The target is a HEAT repeat domain-containing protein, and the chain shown may be one domain of it. HEAT repeats are pairs of helices that stack side by side, joined by loops. The binder is a nanobody, a single antibody domain that makes contact mostly through three loops, CDR1, CDR2 and CDR3. Both chains are numbered sequentially from their first residue.

Target sequence: MSLVELIAQADARGLAASGLACSDRCVPLVYEDDDLLRPLWAHLADGSDWSESLEKARAALTTVDPGEDEAALLVRRMLEEAPAERSGEALREWADACSLAALQVHRLLDPATEDTAPAADAAEDRDGGTEETSSPLVAAELRRQTVVLELVAEHGANGLRRALDVSIEGRRVLQAVVSRRARSQG

Starting nanobody: QVQLQESGGGLVQAGGSLRLSCAASGSIDGVRKTGWYRQAPGKQRELVAAIFPLGATKYANSVKGRFTISRDNAANTVYLQMNSLKPEDTAVYYCNVLILNDSFDGDDYWGQGTQVTVSS

Structure prediction before any mutation:
């Protein structure tokens, strides 16, 4: 099943988990505290309202100026656009936007480095793109988004711990790539 | 594993400028954040400025508009340009780097500090 199909079929918990996991992988690129989003994962696990914790996370991000970097701006927007209520079309739209934004962040940071990546390339990757048509970095992100949606679809709330573990791994990979890219460009 | 060396501190009159440098040596894979902290006598160490891998920045409110953090990746060096200095900026300034480690937690590395003294 393609990533587009998984998002289309996901329930509210799956959509919220996907958007949160995408954010959790990327936010550390522009913020210092690895635990910024932990309260949101806790609210998702027990079904409680996350609106207050979401506002606190947004407020924390406002202390950092993303500048003009496209990847940094995409990351900030993920949390800015998160819905206070985990229901309805707004949640699906947010999860879809986070999926595309996270893929675009990975594409922008890809050390393979040909500047060919308009936003449409991230959408094409989701439409059944293969590792043959995607860089290893983008292909790994596609797999992570797929696994998170599958874990929550199969296990419900019991899949969230494992979904968080996937996000922690992805954060480390992305940060290592960014550090190497900065050294090679300097 | 990572060693940080600050330079550029000293004595300067109020309204003056200084530029601090922090040169990093050793293994620097996985840098999460580079920044400057300061500690005045009798006070706790506080963040002055930070720069993140994508170029995002953060400043203490007391230094916004006067201080600028920047980096030179080829030289593995981060800078703090300090303009319009005030006596209240007198402190020991420490370079800080947050790096991912093999245990999957971040490690903070600190320089030995450089004194900045701003006279009236």
């Amino acid at each position: 099943m393609s990533l587009v199909e998984l998002i289309a079929q996901a329930d509210a918990r799956g959509l919220a988990a996907s958007g949160l996991a995408c954010s959790d992988r990327c936010v550390p690129l522009v913020y210092e505290d690895d635990d910024l989003l932990r309260p949101l994962w806790a609210h998702l696990a027990d079904g409680s309202d996350w609106s207050e914790s979401l506002e606190k996370a947004r407020a924390a991000l406002t202390t950092v100026d993303p500048g003009e970097d496209e990847a940094a701006l995409l990351v900030r927007r993920m949390l800015e656009e998160a819905p206070a209520e985990r229901s309805g079309e707004a949640l699906r739209e947010w999860a879809d936007a986070c999926s595309l934004a996270a893929l675009q962040v990975h594409r922008l940071l890809d050390p393979a480095t040909e500047d060919t990546a308009p936003a449409a390339d991230a959408a094409e990757d989701r439409d059944g793109g293969t590792e043959e048509t995607s860089s290893p970095l983008v292909a790994a992100e596609l797999r992570r988004q797929t696994v998170v949606l599958e874990l929550v679809a199969e296990h419900g709330a019991n899949g969230l711990r494992r979904a968080l573990d996937v996000s922690i791994e992805g954060r480390r990979v992305l940060q290592a790539v960014v550090s190497r890219r900065a050294r090679s460009q300097g | 594993q990572v060693q940080l060396q600050e330079s550029g501190g000293g004595l300067v009159q109020a309204g003056g400028s200084l530029r601090l440098s922090c040169a990093a040596s050793g293994s620097i894979d996985g840098v999460r954040k580079t920044g400057w902290y300061r500690q005045a006598p009798g006070k706790q160490r506080e963040l002055v400025a930070a720069i993140f891998p994508l170029g995002a920045t953060k400043y203490a409110n007391s230094v916004k508009g006067r201080f600028t953090i920047s980096r030179d990746n080829a030289a593995n060096t981060v800078y703090l340009q300090m303009n319009s200095l005030k006596p209240e900026d007198t402190a020991v300034y420490y370079c800080n780097v947050l790096i991912l480690n093999d245990s999957f937690d971040g490690d903070d590395y600190w320089g030995q500090g450089t004194q900045v003294t701003v006279s009236s």

The site combines three kinds of surface. Target Leu29, Val30, Ala71, Ala72, Leu109 and Val178 form a nonpolar patch on the helices. Loop residues Glu32, Asp33, Asp34, Asp65 and Asp69 make one side acidic, while Arg172 and Arg183 bring positive charge elsewhere. In the starting model, CDR2 covers the nonpolar patch, CDR1 reaches both charged areas, and CDR3 lies near Arg172 and Gln175. The structures are models, and every verdict on binding is a prediction, not a measurement.

Each design below is compared with the current lead, which at first is the starting nanobody.

## Design 1: Phe52Lys

This replacement is in CDR2, where binder Phe52 packs against target Val30, Tyr31, Glu32 and Val64. Lysine swaps the aromatic ring for a flexible, charged chain.

It is strongly disfavored by the calculation, and the lead stays. The model does not place Lys52 reliably, so its contacts can't be read. A likely reason is that a charged chain cannot replace the ring's nonpolar packing.

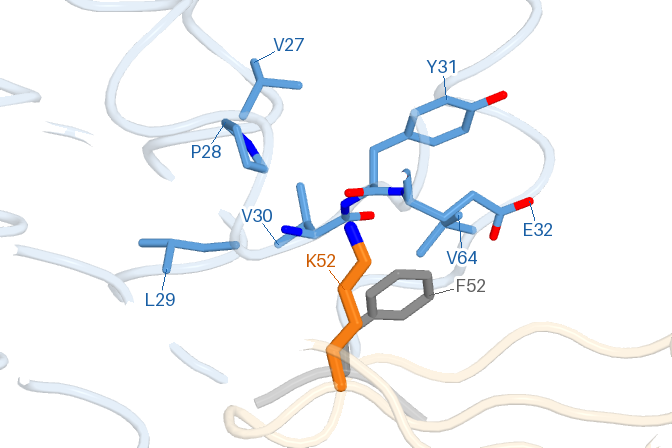
Binder Phe52 (gray) and its replacement Lys52 (orange), laid onto the earlier pose, with target Val27 to Glu32 and Val64 in blue. Here and below, any dashes link polar atoms that lie close in one sampled model; the text counts only contacts that most of the models share.

## Design 2: Leu54Arg/Ala56Tyr/Lys58His

All three replacements are in CDR2. Binder Leu54 sits on target Leu29, Ala71, Ala72, Leu109 and Val178; Ala56 touches Pro66; Lys58 forms a salt bridge with Glu32 and packs on Thr63 and Val64.

The calculation strongly disfavors the trio, so the lead is unchanged. None of the new side chains has a dependable position. Arginine's charge probably suits the nonpolar patch poorly, but the three effects cannot be separated.

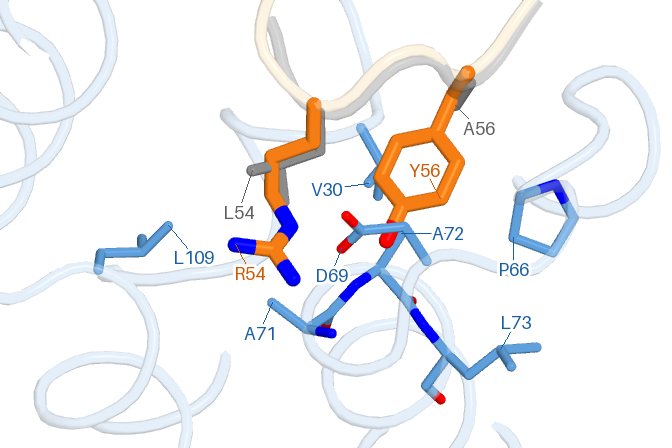
Leu54Arg and Ala56Tyr laid onto the earlier pose, near target Val30, Pro66, Asp69, Ala71, Ala72, Leu73 and Leu109.

## Design 3: Pro53Leu/Ala56Met/Thr57Tyr

Here binder Pro53 packs on target Val178, Ala56 on Pro66, and Thr57 pairs with Asp65 backbone to backbone. All three replacements are larger than the residues they replace.

This design too is strongly disfavored by the calculation and is not carried forward. The modelled loop is too uncertain to show new contacts. Crowding is a plausible cause, with no way to say which side chain matters most.

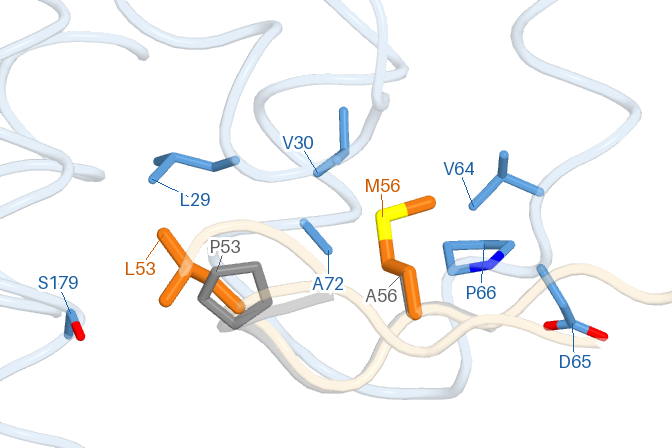
Pro53Leu and Ala56Met, with target Leu29, Val30, Val64, Asp65, Pro66, Ala72 and Ser179.

## Design 4: Val31Ile/Phe52Arg/Phe104Tyr

One replacement falls in each CDR. Binder Val31 makes a backbone hydrogen bond to target Ser179, Phe52 packs on Val30, Tyr31, Glu32 and Val64, and Phe104 packs on Arg172.

Again the calculation strongly disfavors the change, and the lead holds. None of the three new residues can be placed with confidence. Arg52, like Lys52, puts charge where an aromatic ring was, which may account for much of the loss, though the trio doesn't prove it.

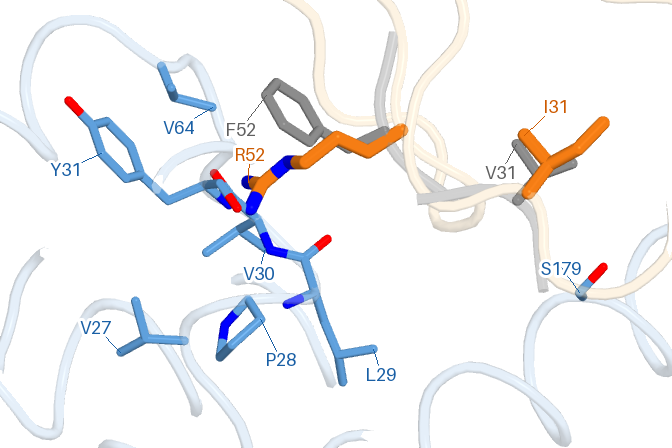
Val31Ile and Phe52Arg laid onto the earlier pose, with target Val27 to Tyr31, Val64 and Ser179.

## Design 5: Phe52Val

Binder Phe52, still packed on target Val30, Tyr31, Glu32 and Val64, becomes valine: nonpolar, but smaller and without a ring.

The replacement is strongly disfavored by the calculation, so Phe52 remains. Val52 has no reliable modelled placement. Being nonpolar is apparently not enough here; the size or aromatic character of phenylalanine seems to matter.

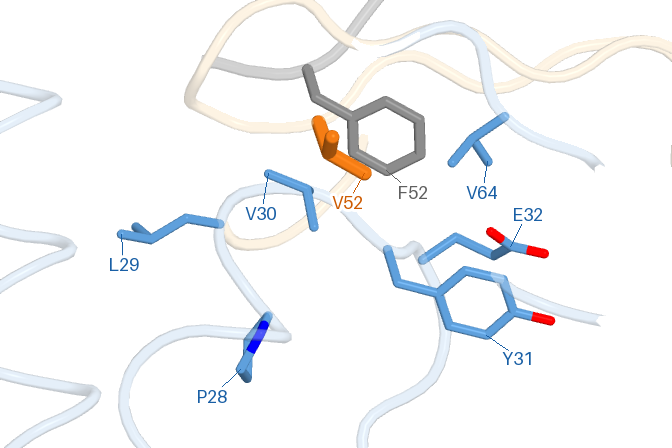
Phe52Val beside target Pro28, Leu29, Val30, Tyr31, Glu32 and Val64.

## Design 6: Phe52Ser

The same phenylalanine now becomes serine, which is small and polar.

The calculation disfavors it, plainly but less severely than valine, and the lead stays. The Ser52 side chain hydrogen-bonds to the backbone of target Leu29 and touches Val30. Elsewhere, binder Ala56 loses Pro66 and Lys58 loses its packing on Val64. One hydrogen bond probably does not repay the lost ring, but the contacts do not explain why serine fares better than valine.

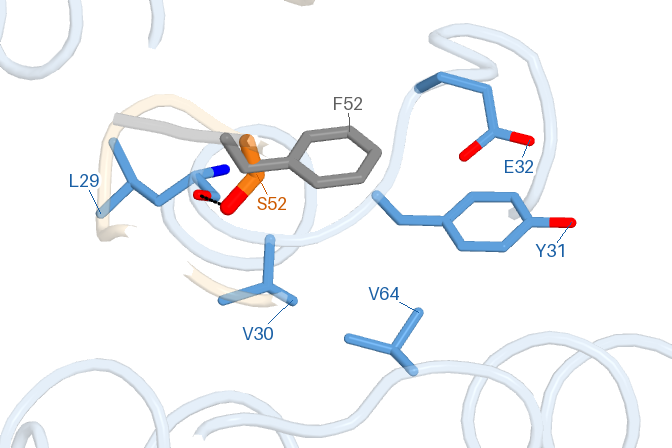
Phe52Ser with target Leu29, Val30, Tyr31, Glu32 and Val64.

## Design 7: Leu100Ile

In CDR3, binder Leu100 packs on target Arg172 and Gln175. Isoleucine is equally nonpolar but branches closer to the backbone.

This design is favored by the calculation and becomes the current lead. Ile100 keeps only Gln175. Binder Val31 gains a backbone hydrogen bond to Gln175, while Arg32 loses its bond to the Glu32 backbone and Ala56 its contact with Pro66. This mixed balance doesn't explain the gain; the changed side-chain shape may simply fit better.

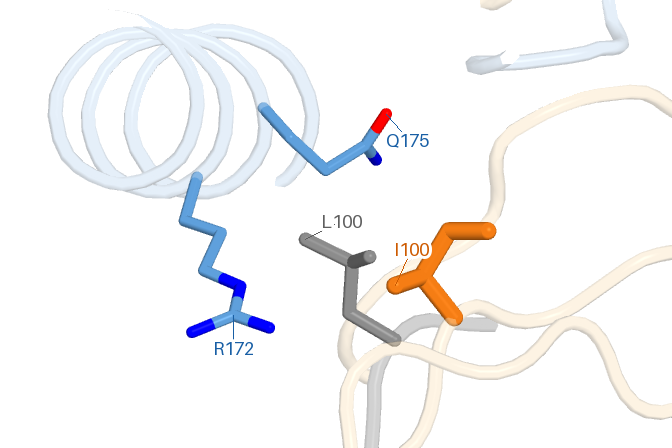
Leu100Ile with target Arg172 and Gln175.

## Design 8: Leu54Glu

In the current lead, binder Leu54 packs on target Leu109, Val178 and Arg181. Glutamate brings a negative charge to this position.

The result is strongly disfavored by the calculation, and Leu54 stays. Glu54 cannot be placed confidently. The likely problem is charge set against a largely nonpolar patch.

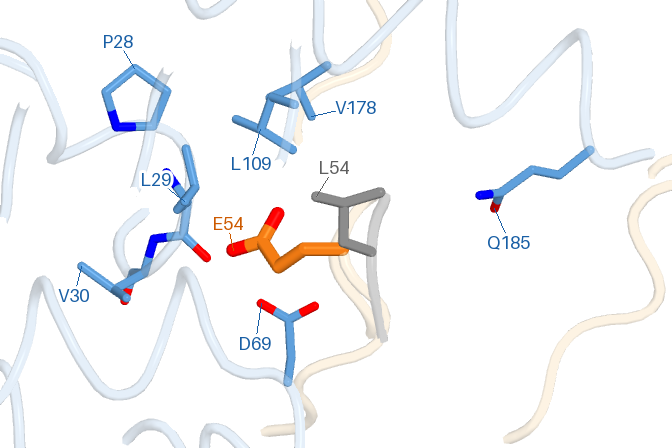
Leu54Glu laid onto the earlier pose, with target Pro28, Leu29, Val30, Asp69, Leu109, Val178 and Gln185.

## Design 9: Phe104Tyr

Binder Phe104, in CDR3, packs on target Arg172. Tyrosine keeps the ring and adds a hydroxyl.

The calculation is neutral, and the lead is kept. Tyr104 packs on Ile168 instead. Binder Val31 gains a backbone hydrogen bond to Ser179 and Arg32 touches Gln175, while Ile100 loses Gln175. Keeping an aromatic ring may be why so little changes overall.

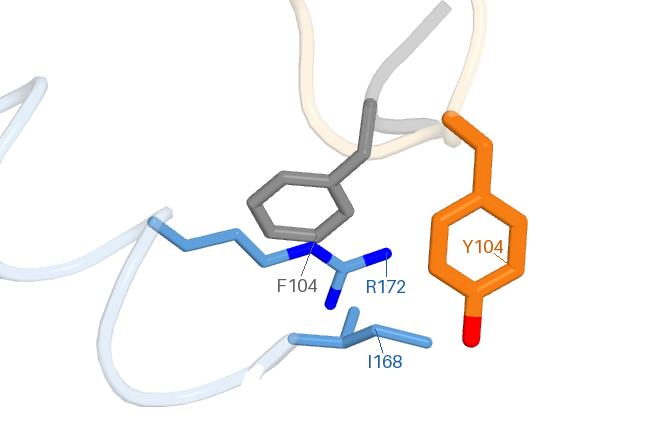
Phe104Tyr with target Ile168 and Arg172.

## Design 10: Gly106Leu

Binder Gly106, also in CDR3, has no lasting contact with the target. Leucine adds a nonpolar side chain.

The calculation neither favors nor disfavors it, so the lead does not change. Leu106 only grazes target Glu32 and Asp34, and binder Val31 gains a backbone hydrogen bond to Ser179. A nonpolar chain probably gains little beside two acidic residues.

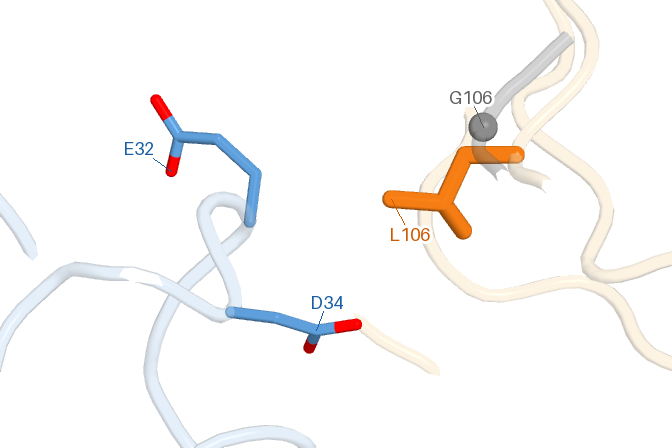
Gly106Leu near target Glu32 and Asp34.

## Design 11: Arg32Gln/Phe52Asp/Leu54Asn

Binder Arg32 packs on target Pro28 and Glu32, hydrogen-bonds to the Tyr31 backbone and forms a salt bridge with Asp34. Phe52 packs on Val30, Tyr31, Glu32 and Val64, and Leu54 on Leu109, Val178 and Arg181.

The trio is disfavored by the calculation, leaving the lead in place. The nanobody settles in a different pose: Gln32 packs on Ala176, Asp52 grazes Ser179, and Asn54 packs on and hydrogen-bonds to Arg183. The design gives up a positive charge and two nonpolar side chains, a probable but unseparated set of costs.

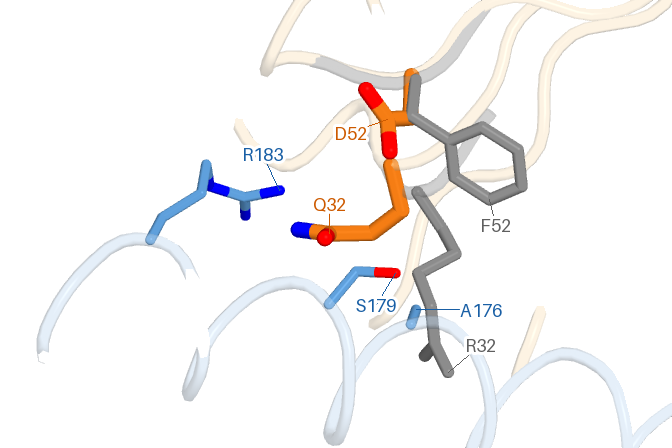
Arg32Gln and Phe52Asp in the new pose, with the old binder laid over it and target Ala176, Ser179 and Arg183.

## Design 12: Thr57Asn

Binder Thr57 pairs with target Asp65 backbone to backbone. Asparagine changes only the side chain.

The calculation sees no real difference, and threonine stays. Asn57 keeps the same bond to Asp65, which probably explains the neutral result.

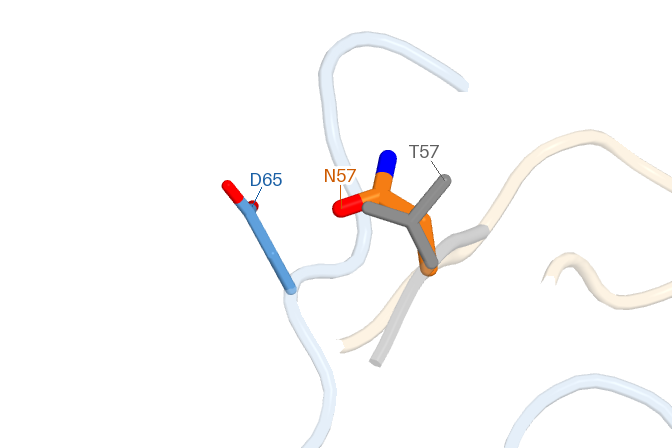
Thr57Asn at target Asp65.

## Design 13: Lys58Ser/Ile100Val/Phe104Tyr

Binder Lys58 has its salt bridge with target Glu32 and packs on Thr63 and Val64; Ile100 packs on Gln175, and Phe104 on Arg172.

Together the replacements are strongly disfavored by the calculation and are dropped. Ser58 hydrogen-bonds to the Thr63 backbone and touches Val64, Val100 keeps Gln175, and Tyr104 packs on Ile168 and Arg171. Binder Lys33 gains a salt bridge with Glu32 and Asp102 a backbone hydrogen bond to Arg172, but Val31 loses Gln175 and Arg32 loses its contacts with Tyr31 and Glu32. Since Phe104Tyr alone is neutral, the lost charge at position 58 is a reasonable suspect, though not an isolated one.

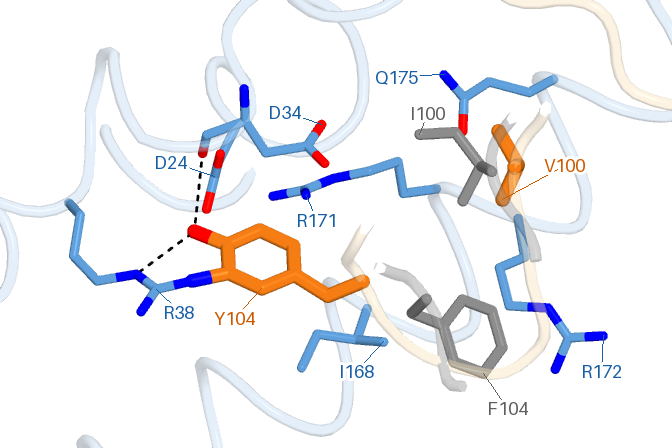
Ile100Val and Phe104Tyr in the new pose, with the old binder laid over it and target Asp24, Asp34, Arg38, Ile168, Arg171, Arg172 and Gln175.

## Design 14: Leu54Trp

Binder Leu54, on target Leu109, Val178 and Arg181, becomes tryptophan, which is much larger and aromatic.

The calculation strongly disfavors this replacement, and the lead stands. Trp54 has no trustworthy position in the model. It is probably too bulky for the space leucine fills.

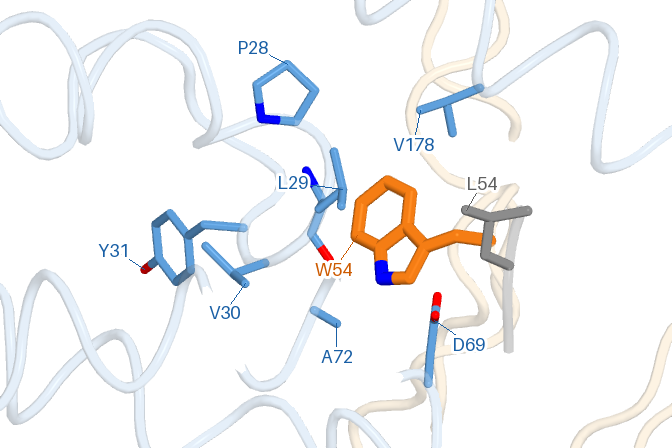
Leu54Trp near target Pro28 to Tyr31, Asp69, Ala72 and Val178.

## Design 15: Leu54Ile/Tyr59Arg/Gly106Leu

Leu54 has the same contacts as before. Binder Tyr59 only grazes target Thr63, and Gly106 has no lasting contact.

The combination is favored by the calculation and becomes the current lead. Ile54 packs on Leu29, Asp69 and Ala71, Arg59 still grazes Thr63, and Leu106 lightly touches Glu32 and Asp34. Binder Lys33 gains a salt bridge with Glu32, while Ile100 loses its firm contact with Gln175. Gly106Leu alone was neutral, so the gain may come from Ile54, Arg59 or the combination.

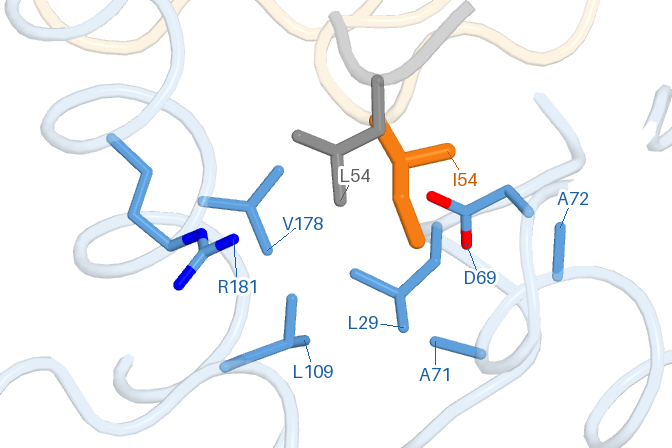
Leu54Ile with target Leu29, Asp69, Ala71, Ala72, Leu109, Val178 and Arg181.

## Design 16: Ile100Val

Binder Ile100 now only grazes target Gln175. Valine is one carbon shorter and keeps the branch near the backbone.

This replacement is favored by the calculation, and the lead passes to it. Val100 packs on Gln175 more firmly. The smaller side chain probably fits better here.

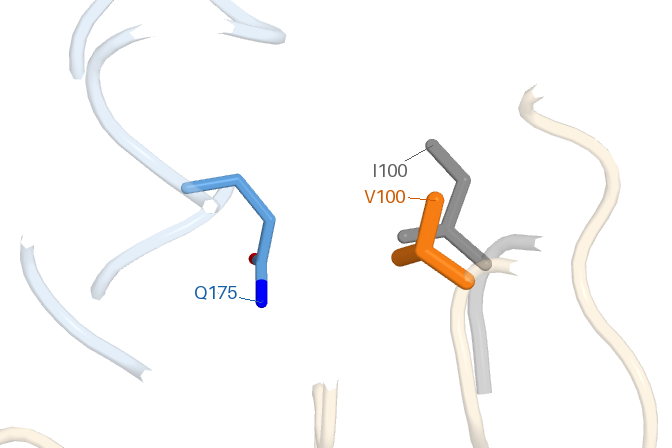
Ile100Val at target Gln175.

## Design 17: Asp29Asn/Ile54Leu/Phe104Tyr

Binder Asp29 forms a salt bridge with target Arg183, Ile54 packs on Leu29, Asp69, Ala71 and Val178, and Phe104 packs on Arg172.

The calculation disfavors the set, so the lead is unchanged. Asn29 keeps a hydrogen bond to Arg183, Leu54 packs on Leu29, Leu109 and Val178, and Tyr104 stays on Arg172. Binder Lys33 loses its salt bridge with Glu32, and Asn73 its bond to the Ala182 backbone. Losing the negative charge opposite Arg183 probably hurts, but Leu54 may share the blame.

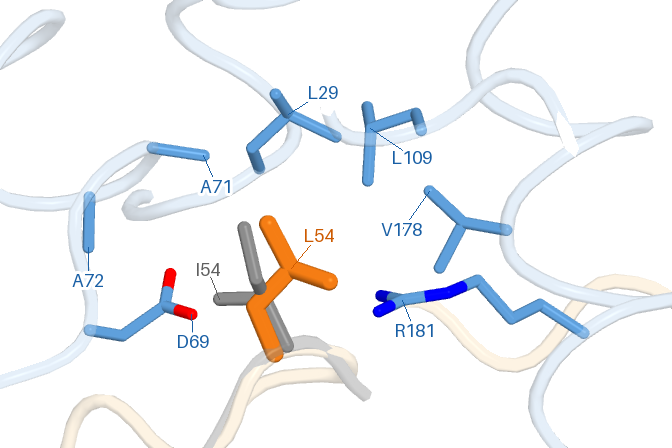
Ile54Leu with target Leu29, Asp69, Ala71, Ala72, Leu109, Val178 and Arg181.

## Design 18: Val31Ile

Binder Val31 makes backbone hydrogen bonds to target Gln175 and Ser179. Isoleucine adds one carbon to its side chain.

The outcome is neutral by the calculation, and valine is retained. Ile31 keeps both bonds, though neighboring Gly30 loses its own to Ser179. Contacts made by the backbone probably tolerate this small side-chain change.

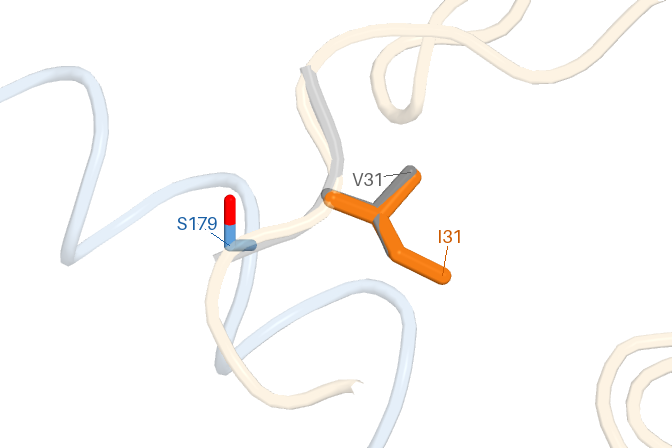
Val31Ile at target Ser179.

## The final lead

The best design is the one reached with Ile100Val. Relative to the start it carries Leu54Ile/Tyr59Arg/Leu100Val/Gly106Leu, and the calculation strongly favors it over the starting nanobody.

Final nanobody: QVQLQESGGGLVQAGGSLRLSCAASGSIDGVRKTGWYRQAPGKQRELVAAIFPIGATKRANSVKGRFTISRDNAANTVYLQMNSLKPEDTAVYYCNVLIVNDSFDLDDYWGQGTQVTVSS

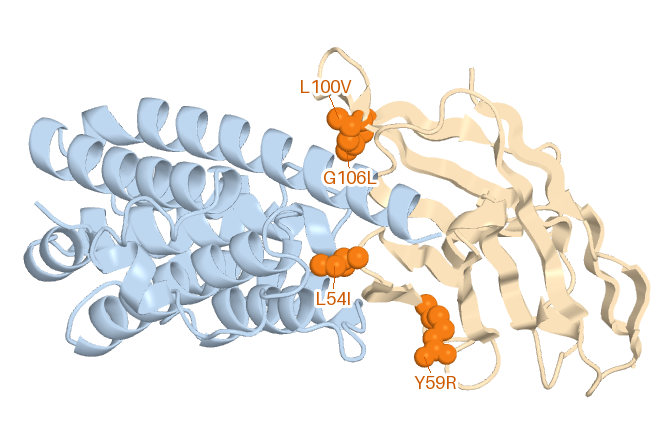
The final complex, with the target in pale blue, the binder in pale orange and the side chains that differ from the start as orange spheres.

## What this target wants from a binder

The predictions favor a CDR2 that covers the nonpolar patch. Position 52 wants phenylalanine: lysine, valine and serine each lose when tried alone, and arginine and aspartate appear only in losing combinations. Position 54 wants a mid-sized nonpolar side chain. Glutamate and tryptophan fail there alone, while isoleucine's advantage over leucine is likely but not isolated.

Charge should complement the target. Keeping Lys58 and Arg32 opposite the acidic loop, and Asp29 opposite Arg183, is the safer choice, although their replacements were tested only in company. At position 100, a compact side chain branched near the backbone is favored, with valine ahead of isoleucine and isoleucine ahead of leucine. Position 104 accepts either phenylalanine or tyrosine.

Where the backbone makes the contact, small changes are tolerated, as with Val31Ile and Thr57Asn. What to avoid is charge or excess bulk on the nonpolar patch, and probably larger side chains crowded into positions 53, 56 and 57 together.